Target, an anti-sigma factor antagonist from Chloroflexota: MALTTRTVGNVTVLELTGRFDAHMAPALLEWYGKLRTAQVVVNLAGVNFIDSSALAALTGGMKRCRQQKGDLKLCALQQPVQVIFELTRMNRAFEIFPSETEAIASFTH

Starting binder, an antibody Fv: VH: EVQLQQPGPVLVKPGPSVKISCKASGFTYLFIVIHWVKQSHGKSLEWIGLVLFEFGKAYYNQQFKGKATLTVDTSSSTAYMDLNSLTSEDSAVYYCTRLGGFDEDQYVWGTGTTVTVSS VL: QIVLTQSPALMAASPGEKVTITCSVSSSISDDDLHWYQQKSETSPKPWIYGTSNLASGVPVRFSGSGSGTSYSLTISSMEAEDAATYYCQQSDSLPYTFGGGTKLEIK

Predicted complex (target, then binder):
């Protein structure tokens, strides 16, 4: 799994590519240590697999961002990943957008 | 300013354990991640592992599993490393540090703790 | 795990000489993930160059970094006595994080 970081205004965007499983969850947790702001978008367009360790890591990030008056929002889920979110009800826990542009725009009201 | 404060040198006997503290201050980051690194005399640096304060989760270099235990006390913003079953090979300088980030100020090193295991 | 091989292990340079230190990486990494540290006797390593080419604060402009993939370098355009130190490369591309063996740079 590869991690790519971008900044768009006050929003930090994480782009993930590959399998997001227990081997790669520590990399996400280490990446969280780099965050200065609580406005985060995780782009899952390149992610073809996700497991329970990955979901826990995303959930932990989301909860911390919300504690700090922000959010961790998701975008561009592939169908296999979308099915996992629906089965686990995680699609109700996260704000999920079809595109990165929409996810970023959701922080401006 | 981010700072990592470590105790001064310690002299210990072989066999028991030693616990080294790393007090983090000045952090404005969303999460606090602390790495630990060993530097043996005249040798390169070895990554021991990391701990994430908010999750209390530690990840280890395979070479240090069973030797080092990484913990945190979130109320005092302090990370700890326990080294067990001390031998002379554990004599080294141990650093707590940040290793990676978007900006320069995310590369902060503690002053180091020299552990000397006397025979 | 990713192995970093520094070359040379030991070198000396006269004042004014150009110095190049290399770091060879066993598999390709992002250039955002290759870092350099300067260490003088009995002190903590100092961040020197991060993300291949970004100089840390206080680092003289005579220092530069370059590279990509598996080959990276630190260059001093004109050696000064204060540059005598040990330099380490480090990768943050994947766990476990690893360091090069160091290059001890001496002044002639």
């Amino acid at each position: 799994m590869a991690l790519t970081t971008r900044t768009v205004g006050n929003v930090t965007v994480l782009e993930l590519t590959g399998r997001f499983d227990a081997h790669m969850a520590p990399a996400l947790l280490e990446w969280y240590g780099k965050l200065r702001t609580a406005q985060v978008v995780v782009n899952l367009a390149g992610v073809n697999f996700i497991d329970s360790s990955a979901l826990a890591a995303l959930t932990g990030g989301m909860k911390r961002c919300r504690q700090q008056k922000g959010d961790l929002k998701l975008c561009a889920l592939q169908q296999p990943v979308q099915v996992i979110f629906e089965l686990t009800r995680m699609n109700r826990a996260f704000e999920i957008f079809p595109s990165e542009t929409e996810a970023i725009a959701s922080f401006t009201h | 300013e981010v700072q990592l404060q470590q105790p001064g040198p310690v002299l210990v006997k072989p066999g028991p354990s030693v616990k080294i503290s790393c007090k983090a201050s000045g952090f404005t980051y969303l999460f606090i991640v602390i790495h630990w690194v060993k530097q043996s005399h005249g040798k390169s640096l070895e990554w021991i592992g990391l701990v994430l304060f908010e999750f209390g989760k530690a990840y280890y270099n395979q070479q240090f599993k069973g030797k080092a235990t990484l913990t945190v006390d979130t109320s005092s913003s302090t990370a700890y490393m326990d080294l067990n079953s001390l031998t002379s090979e554990d004599s080294a300088v141990y650093y707590c540090t940040r290793l990676g980030g978007f900006d320069e100020d995310q590369y902060v090193w503690g002053t180091g703790t020299t552990v000397t295991v006397s025979s | 795990q990713i192995v970093l091989t520094q070359s040379p292990a030991l070198m000396a340079a006269s004042p004014g000489e150009k110095v190049t230190i290399t770091c060879s990486v066993s598999s390709s990494i992002s250039d955002d993930d290759l870092h350099w540290y300067q260490q003088k006797s009995e002190t903590s390593p100092k961040p020197w160059i991060y993300g291949t080419s970004n100089l840390a604060s206080g680092v003289p402009v005579r220092f530069s970094g370059s590279g990509s993939g598996t080959s990276y370098s630190l260059t001093i355009s004109s050696m000064e006595a204060e540059d005598a130190a040990t330099y380490y490369c480090q990768q943050s591309d994947s766990l476990p994080y690893t360091f090069g063996g160091g290059t001890k740079l001496e002044i002639k």

The site is a mostly helical patch running from Pro26 to Lys34, with the loop from Leu35 to Ala38 and a second helical stretch around Gly60, Gly61, Arg64 and Gln68. The heavy chain makes most of the starting contacts. CDR-H1 lies against the loop and Arg64, CDR-H2 against Leu29, and CDR-H3 against Lys34 and Arg36, while CDR-L3 reaches Pro26 and Glu30.

Binder residues carry H: or L: for the heavy or light chain, and unprefixed residues are the target's. Numbering is sequential along each chain rather than following an antibody scheme. All structures and binding outcomes here are predictions from modelled complexes, not measurements.

In the first round, the H:Tyr59Trp/H:Gly100Asp variant is predicted to engage the target far less strongly than the starting design. H:Tyr59 rests against Pro26 and Leu29, and H:Gly100 only grazes Lys34. The variant cannot be placed reliably on the target, so its contacts are unknown. Both mutations add bulk and either could crowd the interface. The starting sequence remains the working design.

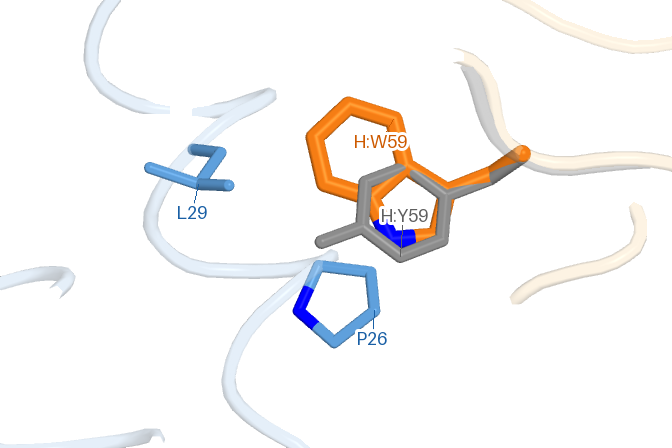
H:Tyr59Trp near Pro26 and Leu29, laid onto the earlier pose, with the old side chain gray, the new one orange and target residues blue. Throughout, dashed lines are the polar contacts of just the one model drawn; a bond that most other predictions lack is treated as absent in the text.

Next, H:Phe31Leu/H:Asp105Val is predicted to yield a much looser binder. H:Phe31 sits among Tyr32, Leu35, Gly61 and Arg64, bridging both parts of the site, and H:Asp105 forms a salt bridge with Arg36. No dependable pose emerges. Leucine probably fills less of the ring's space and valine cannot pair with a charge, but the two effects cannot be separated. Neither mutation is kept.

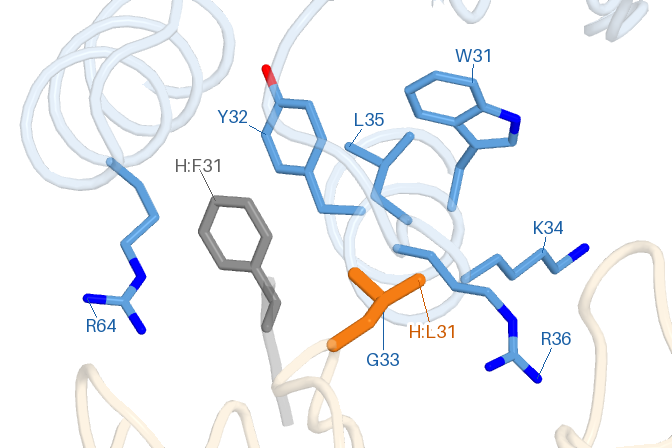
H:Phe31Leu overlaid on the earlier pose, beside Tyr32, Leu35 and Arg64.

The H:Leu30Ile/H:Ile32Arg variant, modelled in complex with the target, is seemingly a stronger binder. Like the leucine, H:Ile30 hydrogen-bonds backbone to backbone with Leu35 and makes a backbone hydrogen bond to Arg64. Its packing shifts from Arg64 and Cys65 to Arg36 and Thr37, while Leu35, Ala38 and Gln68 stay in contact. The β-branched side chain may fit the loop better. H:32 has no lasting target contact as either residue, although an indirect effect is possible, and H:Tyr59 loses touch with Leu29. The pair becomes part of the working design.

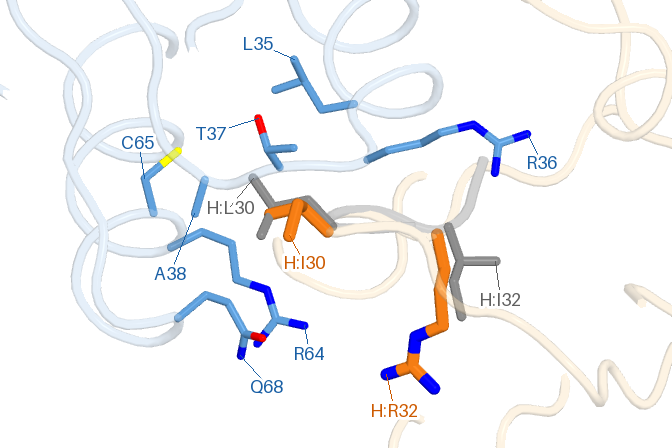
H:Leu30Ile/H:Ile32Arg with the Leu35 to Ala38 loop, Arg64, Cys65 and Gln68.

The H:Glu54Lys/H:Asp105Ile variant is predicted to engage the target far more weakly than the working design. By this point H:Glu54 forms a salt bridge with Arg64, as H:Asp105 does with Arg36. The mutations remove both acids and put a positive charge where Arg64 would likely repel it. That offers a plausible explanation, though the model gives no trustworthy pose to confirm it. Both acids stay.

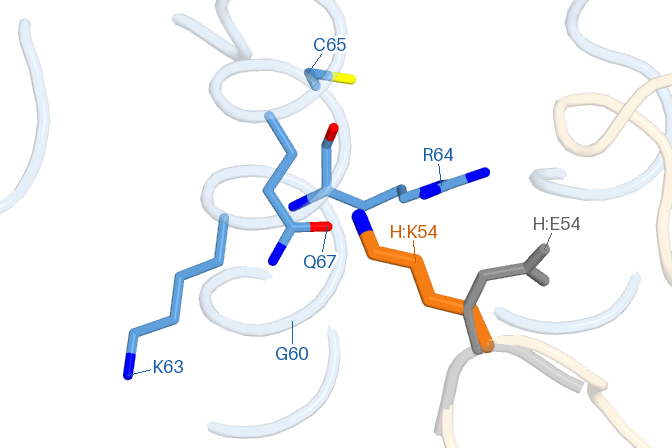
H:Glu54Lys set on the earlier pose, near Lys63, Arg64 and Gln67.

Applied to the working design, H:Ile30Ala/H:Phe102Pro gives a much looser binder by prediction. Alanine is too short to cover the loop as H:Ile30 does. Proline removes the ring that lies against Thr5, Trp31 and Lys34, and it also constrains the CDR-H3 backbone. With the variant's placement uncertain, lost packing is a reasonable inference at either position. The pair is dropped.

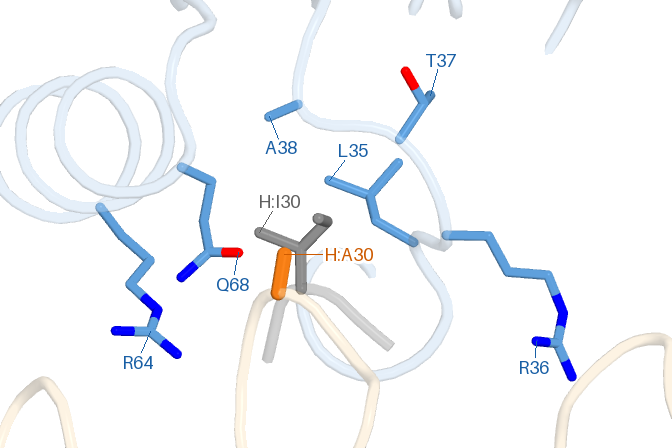
H:Ile30Ala with Leu35, Arg36, Thr37, Ala38, Arg64 and Gln68.

Modelled with the target, H:Tyr29Asn/H:Ile30Tyr/H:Phe55Val/L:Leu95Met appears to bind far more weakly. H:Tyr29 lies along Arg36 and hydrogen-bonds to it, H:Ile30 fits the loop, H:Phe55 covers Leu29, Tyr32 and Gly60, and L:Leu95 meets Pro26. The variant gives up two aromatic rings and introduces another where a compact side chain sat. It has no settled pose, and no one mutation can be blamed. None is carried forward.

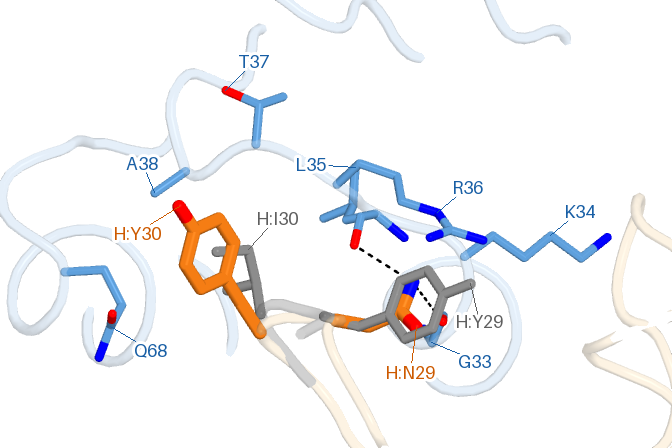
H:Ile30Tyr and H:Tyr29Asn beside target residues Gly33 to Ala38 and Gln68.

The H:Leu52Phe variant is predicted to engage the target much less strongly than the working design. H:Leu52 contacts Leu29, and enlarging it alone is enough to leave the complex without a reliable arrangement. Since phenylalanine is also hydrophobic, the likely problem is shape: there may be too little room against the helix for a rigid ring. Leucine stays.

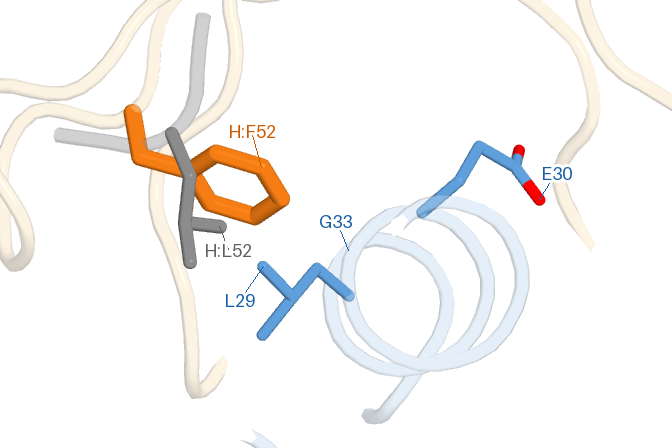
H:Leu52Phe near Leu29, Glu30 and Gly33.

L:Tyr97Phe is predicted to yield a tighter binder. Removing the hydroxyl eliminates a hydrogen bond to Glu30, but the ring still rests against that residue, and H:Leu52 gains contact with Tyr32. A hydrogen bond at an interface has to repay the cost of stripping water from its partners. This one may not, or its loss may let the neighboring loops settle closer. The mutation joins the working design.

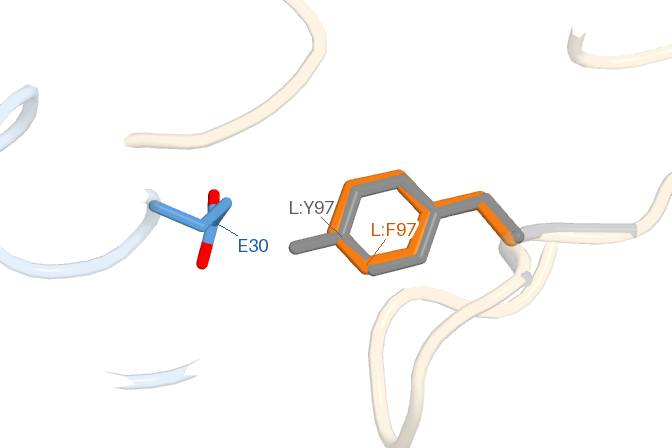
L:Tyr97Phe next to Glu30.

In the modelled complex, H:Tyr59Met/H:Gly100Phe looks a far weaker binder. Methionine replaces the flat ring on Pro26 with a flexible chain, and phenylalanine adds a large group where glycine just brushes Glu30 and Lys34. No credible pose is found. Both substitutions at H:Gly100 so far accompany large predicted losses, suggesting tight space, but each comes with a change at H:59. The working design is unchanged.

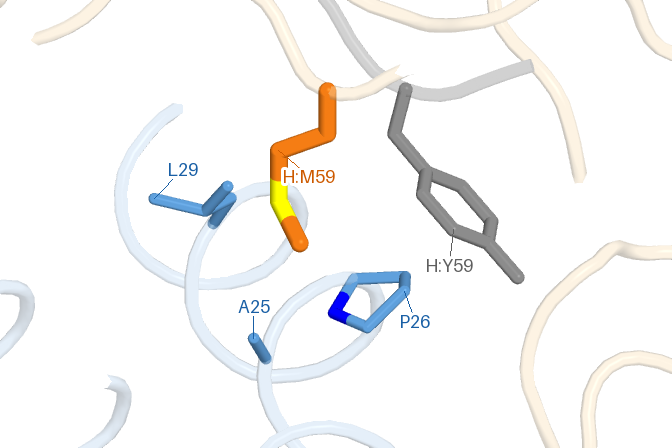
H:Tyr59Met with Ala25, Pro26 and Leu29.

The H:Ile30Ser/H:Tyr59Leu variant is expected to engage the target far less strongly than the working design. Serine is small and polar where isoleucine spreads a nonpolar surface over the loop, and leucine lacks the aromatic face that often suits a proline such as Pro26. Either could matter, and the pose is too uncertain to say which. Both are discarded.

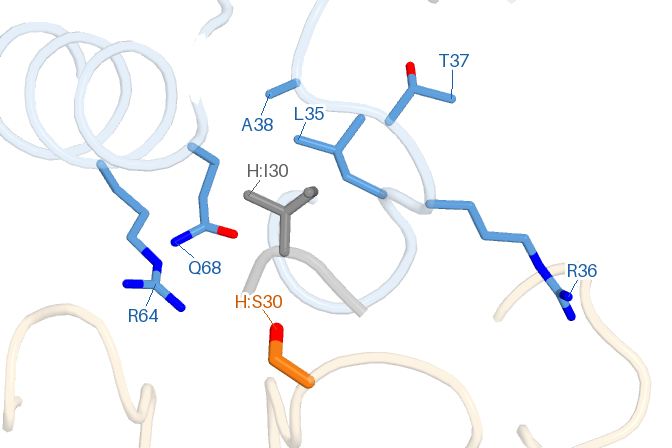
H:Ile30Ser superimposed on the earlier pose, with the Leu35 to Ala38 loop, Arg64 and Gln68.

H:Ile30Leu/H:Phe31Gly produces a much looser binder in the prediction. Leucine at H:30 supports a defined interface in the starting design, whereas this variant has no dependable pose. Suspicion therefore falls mainly on the glycine, which would empty the space among Tyr32, Leu35, Gly61 and Arg64 and make CDR-H1 more flexible. It is not tested alone, and neither mutation is retained.

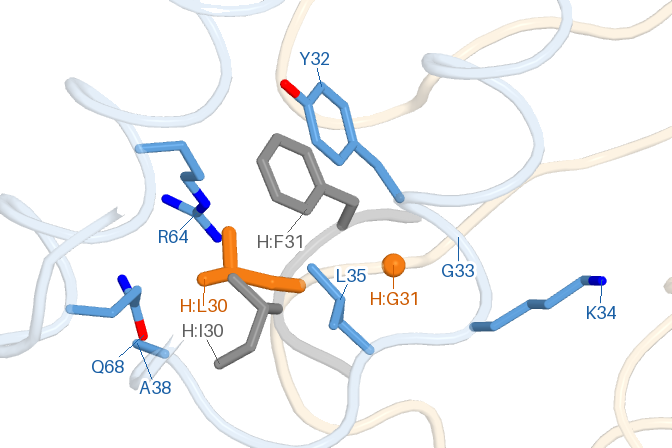
H:Ile30Leu/H:Phe31Gly placed on the earlier pose, near Tyr32, Leu35, Ala38, Arg64 and Gln68.

The H:Leu50Glu/L:Leu95Ser variant, as modelled, is seemingly a far weaker binder. H:Leu50 lies against Glu30, but the glutamate instead contacts Pro26 and Leu29, perhaps pushed away by like charge. L:Ser95 still touches Pro26, with less nonpolar surface to offer. H:Tyr59 picks up Ala25, while H:Ile30 loses Ala38 and H:Asp105 loses its salt bridge with Arg36. Those distant losses suggest that the whole binder shifts. Both leucines remain.

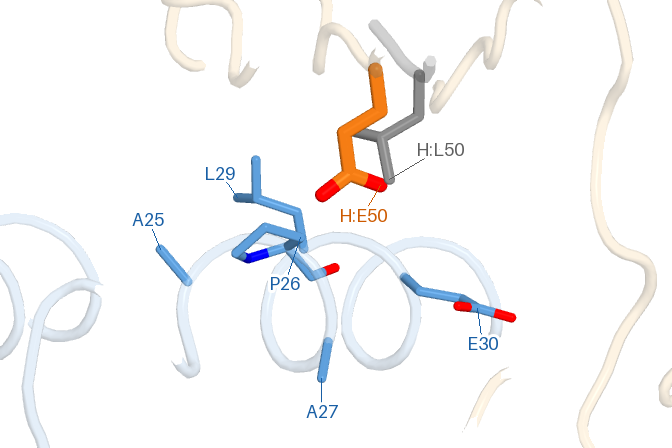
H:Leu50Glu with Ala25, Pro26, Leu29 and Glu30.

The H:Ile30Leu/L:Phe97Tyr variant is predicted to engage the target much more weakly than the working design. It reverses two accepted mutations while keeping H:Arg32. H:Leu30 retains the backbone hydrogen bonds but trades packing with Arg36 and Thr37 for Arg64. L:Tyr97 regains its hydrogen bond to Glu30, and H:Leu52 loses Tyr32. This agrees with the earlier rounds and shows that H:Arg32 does not sustain the predicted gains by itself. The reversions are rejected.

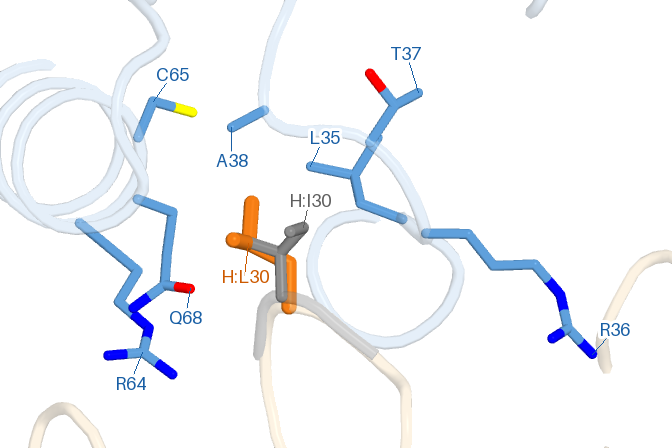
H:Ile30Leu against Leu35, Arg36, Thr37, Ala38, Arg64 and Gln68.

With H:Gly56Asn/H:Ala58Ser applied, the binder is computed to be tighter. Neither CDR-H2 position holds a steady contact with the target before or after, so the contacts do not explain the gain. An effect on the loop's shape is possible but unproven. Both mutations enter the working design.

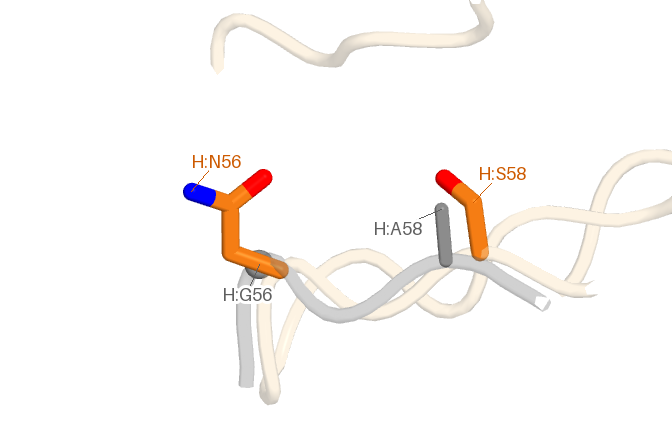
H:Gly56Asn/H:Ala58Ser, with no target residue close enough to be drawn.

Modelled in complex, H:Val33Asn/H:Leu52Tyr/H:Glu54Asp/H:Arg98Thr seems a much weaker binder. H:Val33 sits against Gly33, H:Leu52 against Leu29 and Tyr32, H:Glu54 pairs with Arg64, and H:Arg98 hydrogen-bonds to the Gly33 backbone. The variant cannot be positioned with confidence. Tyrosine may crowd the helix as phenylalanine seems to, and aspartate and threonine may fall short of their partners, but the causes are entangled. The set is left behind.

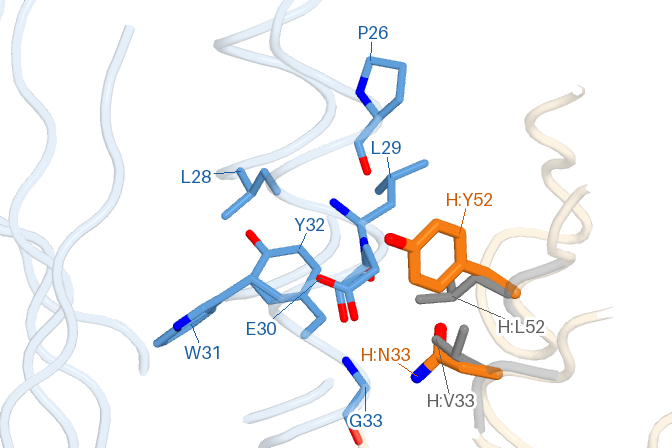
H:Leu52Tyr and H:Val33Asn mapped onto the earlier pose, near Leu29, Glu30, Tyr32 and Gly33.

The H:Leu52Asn/H:Tyr59Phe/H:Gln106Glu/L:Ser92Asp variant is predicted to engage the target more strongly than the working design. H:Asn52 exchanges packing with Leu29 and Tyr32 for a hydrogen bond to the Leu29 backbone. H:Phe59 keeps a ring on Pro26 and also reaches Leu29. H:Glu106 gives up the glutamine's hydrogen bond to the Lys34 backbone and forms a salt bridge with Arg36, which H:Asp103 releases. L:Asp92, at a position previously out of contact, skims Lys34. Elsewhere, H:His35 gains Glu30 and H:Phe55 gains Ala57. The credit cannot be divided, and all four mutations are kept.

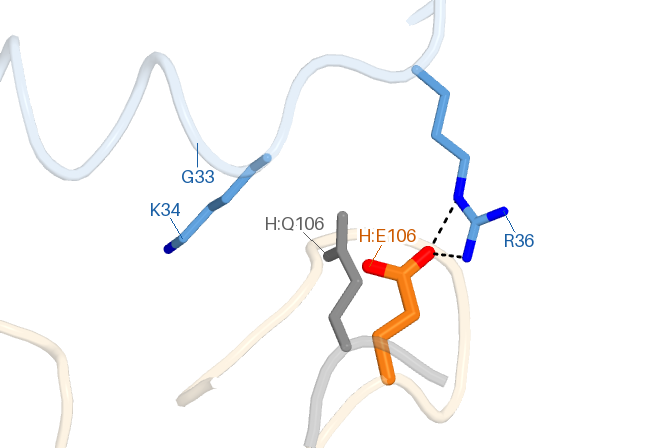
H:Gln106Glu with Gly33, Lys34 and Arg36.

That variant is the best design overall, with a confidently modelled interface and far stronger predicted binding than the start. It carries H:Leu30Ile/H:Ile32Arg/H:Leu52Asn/H:Gly56Asn/H:Ala58Ser/H:Tyr59Phe/H:Gln106Glu/L:Ser92Asp/L:Tyr97Phe.

Final sequence: VH: EVQLQQPGPVLVKPGPSVKISCKASGFTYIFRVIHWVKQSHGKSLEWIGLVNFEFNKSFYNQQFKGKATLTVDTSSSTAYMDLNSLTSEDSAVYYCTRLGGFDEDEYVWGTGTTVTVSS VL: QIVLTQSPALMAASPGEKVTITCSVSSSISDDDLHWYQQKSETSPKPWIYGTSNLASGVPVRFSGSGSGTSYSLTISSMEAEDAATYYCQQDDSLPFTFGGGTKLEIK

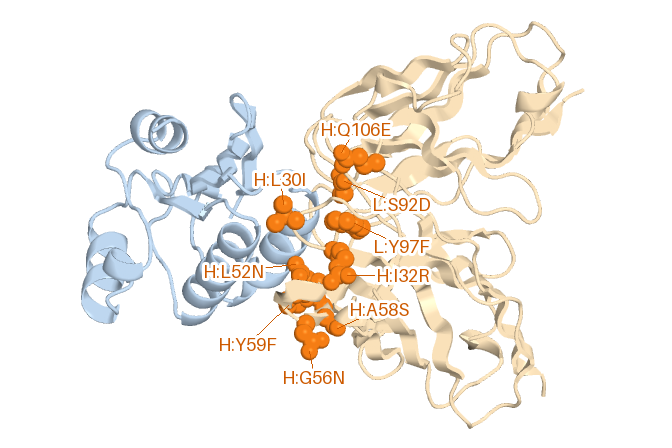
The whole final complex, with the target pale blue, the binder pale orange and side chains that differ from the start as orange spheres.

The predictions favor a binder that holds the Leu35 to Ala38 loop through backbone hydrogen bonding and an isoleucine at H:30, with a phenylalanine at H:31 bridging Tyr32, Leu35, Gly61 and Arg64. Aromatic rings cover much of the rest: H:Tyr29 along Arg36, H:Phe55 across Leu29 and Gly60, H:Phe59 on Pro26 and Leu29, and H:Phe102 against Thr5 and Lys34. The target's arginines are matched by acids, H:Glu54 for Arg64 and H:Glu106 for Arg36, while H:Asn52 and H:Arg98 hydrogen-bond to the helix backbone. Beside Glu30 and Pro26, the favored residues include the nonpolar H:Leu50, L:Leu95 and L:Phe97.

The clearest things to avoid, each isolated by a single mutation, are phenylalanine at H:52 and the tyrosine hydroxyl at L:97. With less certainty, because the changes come in groups, the predictions also disfavor shrinking H:30 or H:31, losing the ring at H:59, adding a side chain at H:100, removing the acids that face the arginines, and placing like charges opposite Arg64 or Glu30.